# Mutational analysis of a minibinder against an NlpC/P60 domain-containing protein

The target was an NlpC/P60 domain-containing protein from the Bacteroidota/Chlorobiota group.

Target sequence: MYLGIDFAFLFFMQIRRLWIKFLTLTMFATALIGCRSVVFFSSKETSSYEFRSGFDRSALDERRRLLIEEAESWIGVPYCYGGTTNCFDCSGFTKKVYERIGIVLPRTAEEQSKLGKFVDLNRIEAGDLIFYGKGKRVTHVAIYAGNGMIIHSATSRGVVRDRFDIMSSNLLFAKKLIE

Starting binder sequence: DAEIEEFLDLLDEGGIPLSDPSIQRILVAMEEDPEEAKRAAREYLEKYGDKLSEKLIRFLRRVIAQQ

The two are predicted to dock like this:
Amino acid sequence: MYLGIDFAFLFFMQIRRLWIKFLTLTMFATALIGCRSVVFFSSKETSSYEFRSGFDRSALDERRRLLIEEAESWIGVPYCYGGTTNCFDCSGFTKKVYERIGIVLPRTAEEQSKLGKFVDLNRIEAGDLIFYGKGKRVTHVAIYAGNGMIIHSATSRGVVRDRFDIMSSNLLFAKKLIE
Amino acid sequence: DAEIEEFLDLLDEGGIPLSDPSIQRILVAMEEDPEEAKRAAREYLEKYGDKLSEKLIRFLRRVIAQQ
């Protein structure tokens, strides 16, 4: 049994967060031989391409992108009941991630499910909250990450990426808080 | 919102999943478009009314009758 896992996990999580960010920047940098001056172009070009898609939603897309980036940075963090800092339960995770964009969520999944507006499950966007449970009773919350995927703190696995429909029999509804 | 909570209670009592596309359309419309909420409630009642509790039928009729 590894004692001191708390510090080692936090250190590994910080390394993974930096590693993911460095890998992204390094791939762009190495793809362009003018790497030292190009790092900022990658960010700029990405924003430019999204704007050119003919949709005037760049500010909303930026908030959603920042939120998903934050959610991804916590992947690998363990689950703990009532956790909000270095381990998370489902609603502690969503609360922590939403702080990144200045939105303070209530502590429980049920309270979170009462915020925002219902959104059609066929029209959910990255950052929308997905609620699971039975009947009207909410027992779990996840962040929709786009492309049919969620990020959530799962009871046995901690913060992970899963398919949106992994718990389809318990799917209740989605809420939009970013508008 | 008391009206939405009542709807959720009635759906739960009736064993109707909240993820049902027709239910989703009513829920979204109740918050954003009262006229669409009436249309969606009317269409739902026409299609499935034979399978619904009387409480839920009365609720949907109230939605249709709202001004």

All structures and outcomes reported here were computed, and none was measured in an experiment.

## 1. Positions 19 and 24

The variant combining serine 19 to aspartate with glutamine 24 to arginine was predicted to associate far less readily than the running best, at this stage the starting design. The binder's Ser19, in a loop, had rested against target Leu171 and shared a backbone hydrogen bond with Leu172. Its Gln24, in helix 2, had touched target Leu121 and hydrogen-bonded to the Leu172 backbone. Charged side chains may have been costly to bury among these leucines, although the variant had no reliable pose in which to check this.

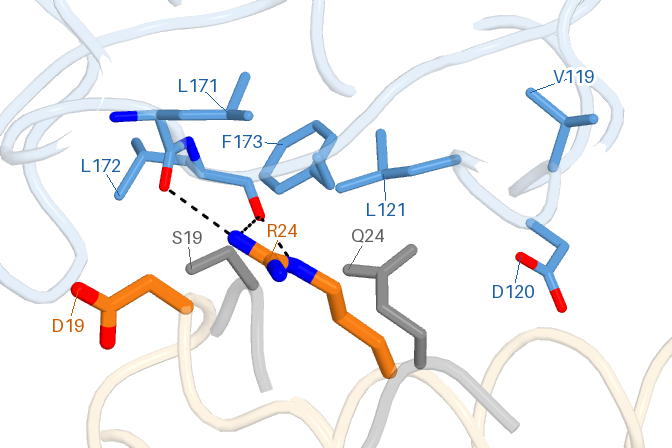
Serine 19 to aspartate and glutamine 24 to arginine near target Leu121, Leu171 and Leu172, with old side chains in gray, new ones in orange and target residues in blue. In every panel, a dashed line is a polar contact in that particular model; some don't hold up in repeat predictions, and the text doesn't count them.

## 2. Positions 9 and 12

With aspartate 9 to proline and aspartate 12 to glutamate, the binder performed far worse in prediction than the running best, and could not be placed with confidence. In helix 1, Asp9 had formed a salt bridge with target Lys136, while Asp12 lay against target Gly135 and Lys136. Proline removes that charge and tends to disrupt helices, making it the likelier cause, though it was not tested alone.

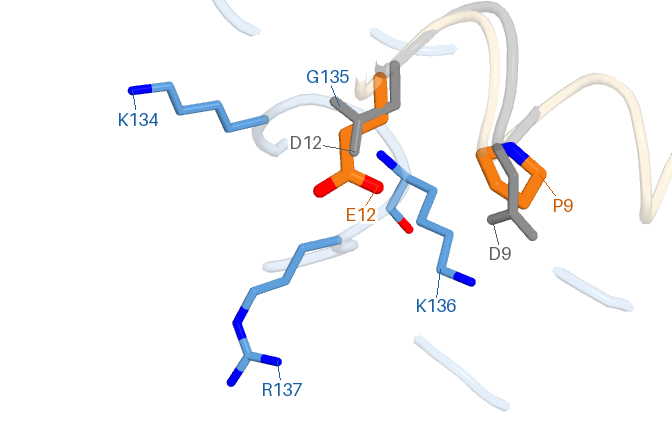
Aspartate 9 to proline and aspartate 12 to glutamate beside target Gly135 and Lys136.

## 3. Position 12

Once aspartate 12 to alanine was made, the modelled interaction was essentially preserved. The shorter side chain still touched target Gly135 but no longer reached Lys136, suggesting that the carboxylate had contributed little. The mutation was not retained.

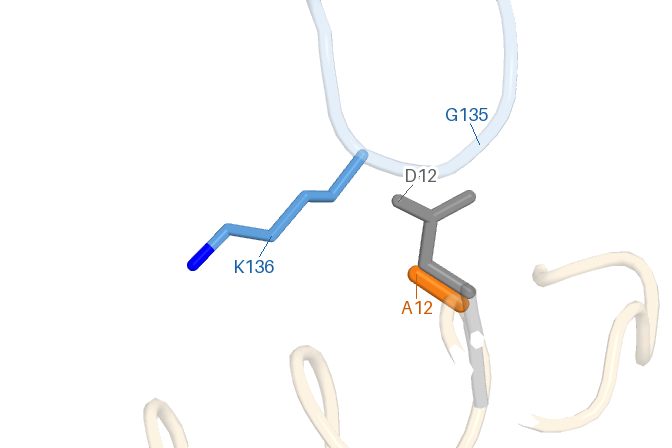
Aspartate 12 to alanine beside target Gly135 and Lys136.

## 4. Position 8

Introducing leucine 8 to phenylalanine had little effect on predicted binding. Leu8, in helix 1, had only grazed target Lys136, whereas the ring reached Phe118, Lys136 and Phe173. Binder Val28 also gained target Asp120, but the binder's loop lost both the contact from Leu18 to target Phe173 and the backbone hydrogen bond from Ser19 to target Leu172. Gains and losses may have cancelled, and the starting design remained the running best.

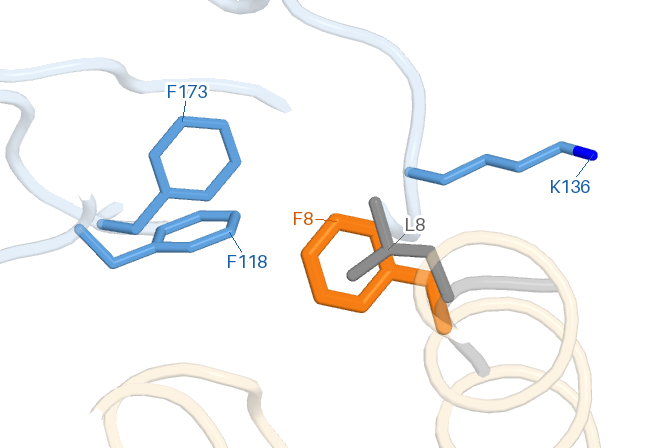
Leucine 8 to phenylalanine among target Phe118, Lys136 and Phe173.

## 5. Positions 31 and 32

For glutamate 31 to arginine with glutamate 32 to glycine, predicted affinity was greatly diminished, and no dependable pose emerged. In helix 2, Glu31 had contacted target Lys117 and Phe118 and hydrogen-bonded to the Phe118 backbone, while Glu32 only brushed those residues. Arginine may have been repelled by the lysine, and glycine may have loosened the helix.

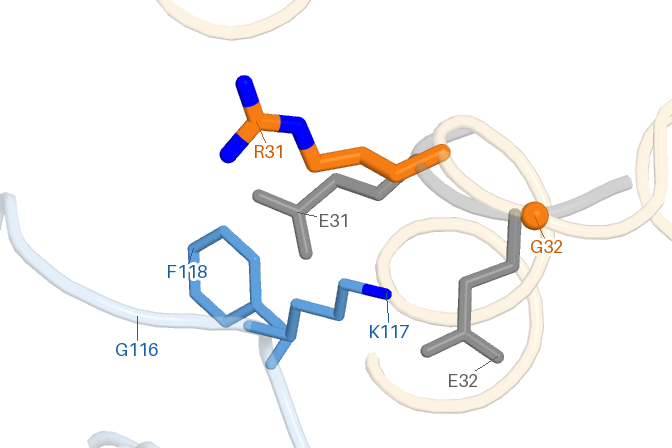
Glutamate 31 to arginine and glutamate 32 to glycine near target Lys117 and Phe118.

## 6. Positions 9 and 28

The variant carrying aspartate 9 to serine and valine 28 to leucine was expected to associate much less readily than the running best. Serine could not reproduce the salt bridge to target Lys136, and leucine added bulk where Val28, in helix 2, had fitted against target Phe118 and Val119. Either could explain the absence of a credible pose.

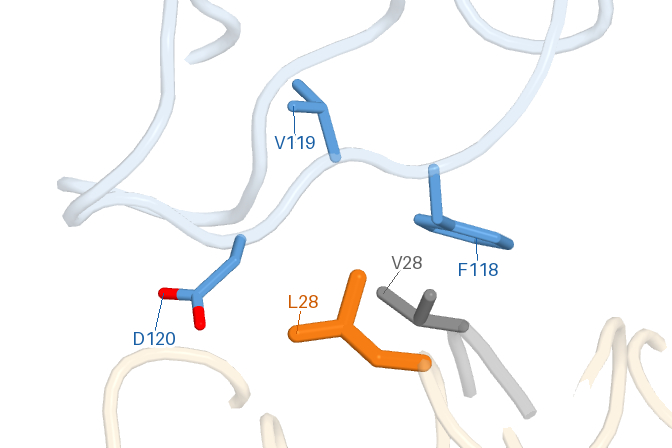
Valine 28 to leucine near target Phe118, Val119 and Asp120.

## 7. Positions 9 and 27

Together, aspartate 9 to tyrosine and leucine 27 to tyrosine performed far worse in prediction than the running best, leaving the binder's position uncertain. The charge facing target Lys136 was again removed. Leu27, in helix 2, had made a hydrophobic contact with target Phe118, where a larger ring with a polar tip may have fitted poorly.

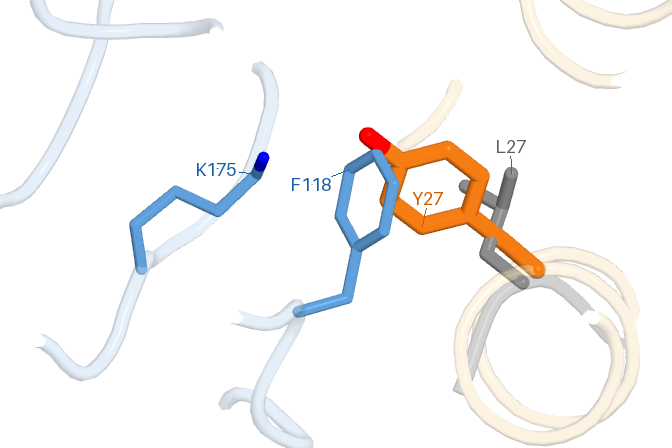
Leucine 27 to tyrosine, laid onto the earlier design's pose, near target Phe118 and Lys175.

## 8. Positions 19 and 28

Once serine 19 to tryptophan and valine 28 to phenylalanine were made, the predicted interaction was severely undermined. Both put large rings where small binder residues had approached the target closely, Ser19 at Leu171 and Leu172, and Val28 at Phe118 and Val119. Crowding was a plausible cause, but no trustworthy pose was available to confirm it.

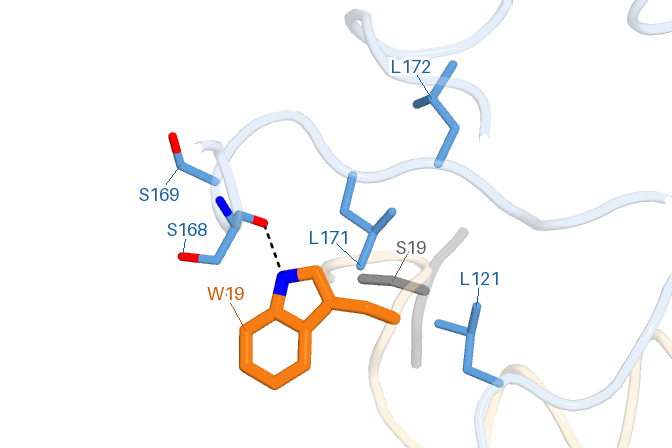
Serine 19 to tryptophan near target Leu121, Leu171 and Leu172.

## 9. Positions 24, 25 and 32

Introduced together, glutamine 24 to methionine, arginine 25 to methionine and glutamate 32 to arginine impaired predicted binding. Binder Met24 lay against target Phe118, giving up the Leu121 contact and the hydrogen bond to Leu172. Position 25 made no lasting contact in either form, while Arg32 touched target Lys117 and hydrogen-bonded to the Phe118 backbone.

Binder Leu8 gained target Phe118, but Asp12, Leu18 and Ser19 lost their packing against target Gly135, Leu172 and Leu171, respectively. The amide at position 24 may have helped to seat the binder, although its removal was not isolated.

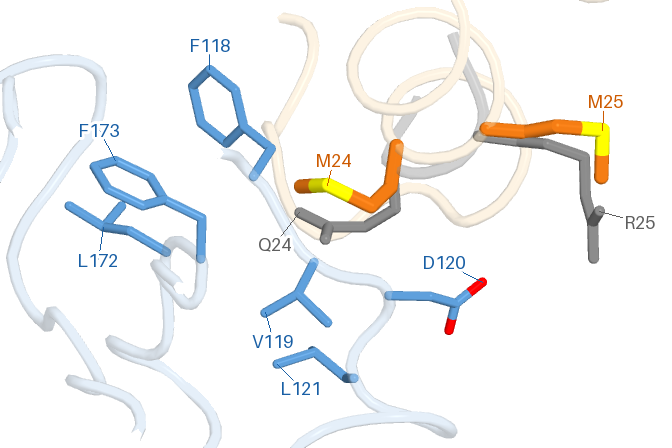
Glutamine 24 to methionine and arginine 25 to methionine, with target Phe118, Leu121 and Leu172.

## 10. Positions 8 and 31

For leucine 8 to methionine with glutamate 31 to alanine, predicted affinity improved, and this variant became the running best. Binder Met8 reached target Lys136 and Phe173, perhaps because its flexible chain could settle between them. Ala31 kept the contact with target Phe118 but lost the hydrogen bond and the contact with Lys117.

Helix 1 engaged the target more extensively: Glu5 lay against target Lys136, Asp9 hydrogen-bonded to that lysine's backbone, and Asp12 reached target Lys134. The binder's loop gave up the same two contacts as in trial 4. Neither mutation could be credited separately.

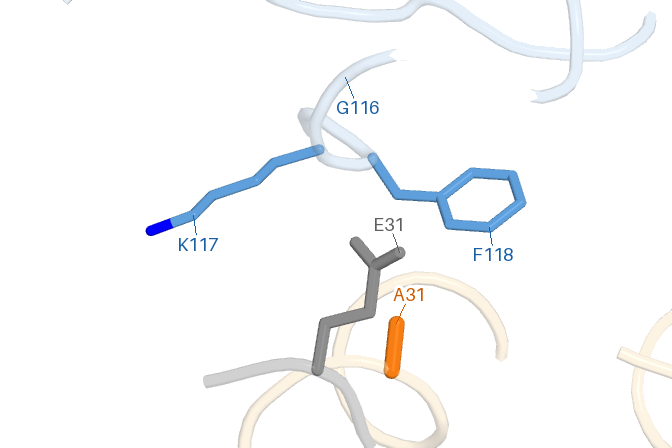
Glutamate 31 to alanine beside target Gly116, Lys117 and Phe118.

## 11. Positions 8, 19 and 24

The variant with methionine 8 to glycine, serine 19 to asparagine and glutamine 24 to tryptophan was predicted to associate far less readily than the running best, and had no convincing pose. Glycine removed the side chain that had met target Lys136 and Phe173, and asparagine enlarged the residue beside target Leu171. Tryptophan replaced the amide bonded to target Leu172 with a bulky ring. Any of these could have contributed.

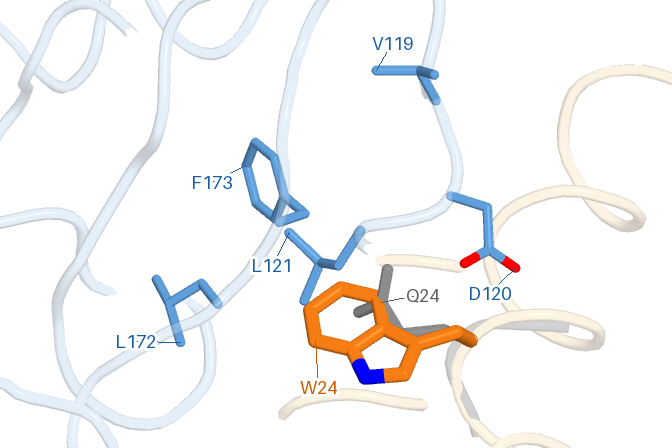
Glutamine 24 to tryptophan, laid onto the earlier design's pose, near target Val119, Leu121 and Leu172.

## 12. Positions 28 and 32

With valine 28 to isoleucine and glutamate 32 to aspartate, the binder performed far worse in prediction than the running best. Ile28 kept the valine's contacts with target Val119 and Asp120 and added Phe118, while Asp32 made no persistent contact. Helix 1 lost the three contacts gained in trial 10, although binder Asp12 and Leu18 regained target Lys136 and Phe173, respectively. The extra methyl group may have shifted the binder, or aspartate may have weakened helix 2.

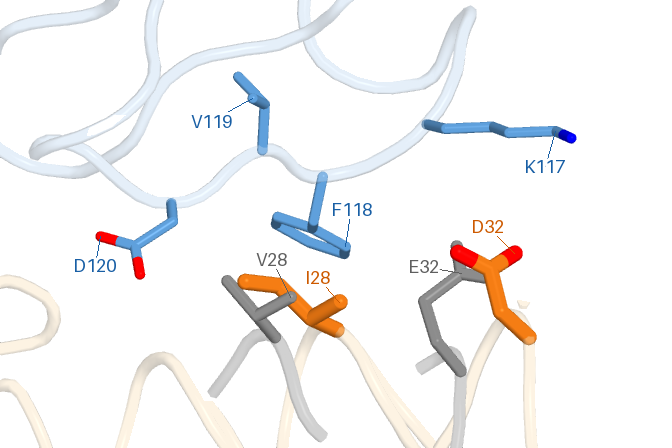
Valine 28 to isoleucine and glutamate 32 to aspartate near target Lys117, Phe118, Val119 and Asp120.

## 13. Position 59

Once phenylalanine 59 to leucine was made, the modelled interaction was strengthened, and the mutation joined Met8 and Ala31 in the running best. Neither side chain at this helix 4 position made a sustained contact with the target, so the contacts did not explain the gain. An effect on the binder's own packing was one possibility.

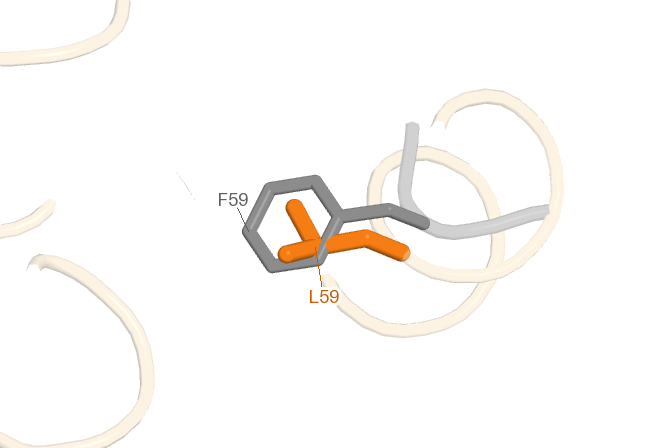
Phenylalanine 59 to leucine, with no target residue close enough to be drawn.

## 14. Position 31

Introducing alanine 31 to aspartate greatly impaired predicted binding. Asp31 exchanged the alanine's packing against target Phe118 for a hydrogen bond to its backbone and a contact with Lys117. Binder Leu18 gained target Lys136 and Phe173, and Ser19 recovered its backbone bond to target Leu172, but helix 1 again lost the contacts gained in trial 10. The new hydrogen bond thus came with changes across the interface, which may have suited the remaining side chains poorly.

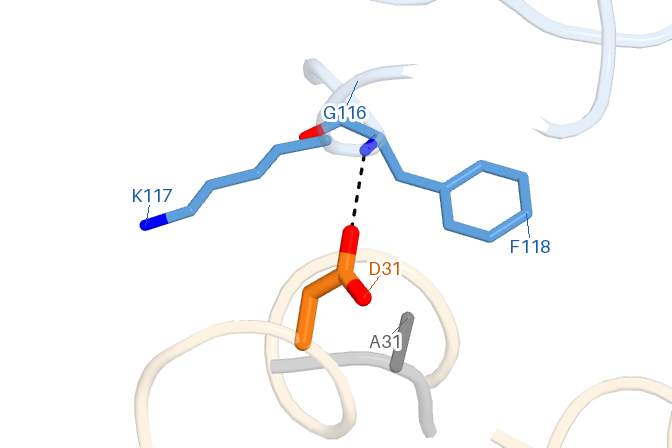
Alanine 31 to aspartate beside target Gly116, Lys117 and Phe118.

## 15. Positions 12, 24 and 31

For the combination of aspartate 12 to alanine, glutamine 24 to asparagine and alanine 31 to aspartate, predicted affinity improved over the running best, and all three were retained. Binder Ala12 lay against target Gly135 and Lys136, giving up a salt bridge to Lys134. Asn24 still touched target Leu121, but hydrogen-bonded to the backbones of Val119 and Leu121 instead of Leu172. Asp31 made the same contacts as in trial 14.

Binder Ser19 hydrogen-bonded to the backbones of target Leu171 and Leu172, and Leu18 regained target Phe173. Binder Val28 lost target Asp120, and Glu5 and Asp9 lost their added contacts with target Lys136 while keeping their salt bridges.

Since Asp31 alone had been strongly unfavorable, its effect evidently depended on the accompanying mutations. The shorter amide of Asn24 may have suited this arrangement, but a contribution from Ala12, neutral in an earlier background, could not be excluded.

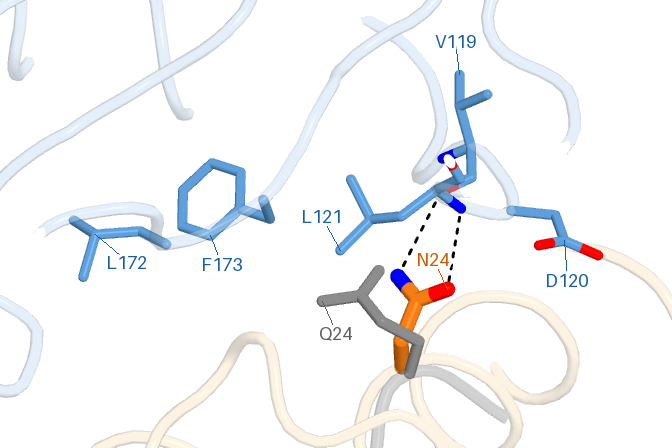
Glutamine 24 to asparagine near target Val119, Leu121 and Leu172.

## The final design and the target's preferences

The variant from trial 15 was the best overall, with a confidently modelled interface and far better predicted binding than the starting design. It differed from that design at Met8, Ala12, Asn24, Asp31 and Leu59.

Final binder sequence: DAEIEEFMDLLAEGGIPLSDPSINRILVAMDEDPEEAKRAAREYLEKYGDKLSEKLIRLLRRVIAQQ

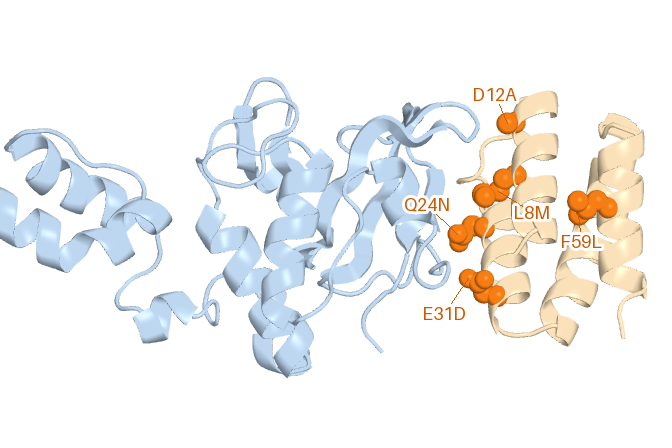
The final complex, with the target in pale blue, the binder in pale orange and side chains that differ from the start as orange spheres.

The predictions favored hydrophobic cover for two target phenylalanines: binder Ile4, Leu27 and Val28 against Phe118, and Met8 and Leu18 against Phe173. They also favored the acidic Glu5 and Asp9 opposite target Lys136, while binder position 12 needed no charge.

Small polar side chains suited the target's exposed backbone, with binder Ser19 at Leu171 and Leu172, and Asn24 at Val119 and Leu121. Binder position 31, beside target Lys117 and Phe118, accepted glutamate or alanine, but aspartate was favored only alongside Ala12 and Asn24. Away from the interface, leucine was preferred to phenylalanine at binder position 59.

The predictions argued against removing the binder's Asp9, enlarging Ser19, Leu27 or Val28, replacing the amide at position 24 with a bulky or nonpolar group, and placing arginine at position 31 or proline or glycine in the contacting helices. Each of these was tested only in combination with other mutations, so the evidence against any single one remained provisional.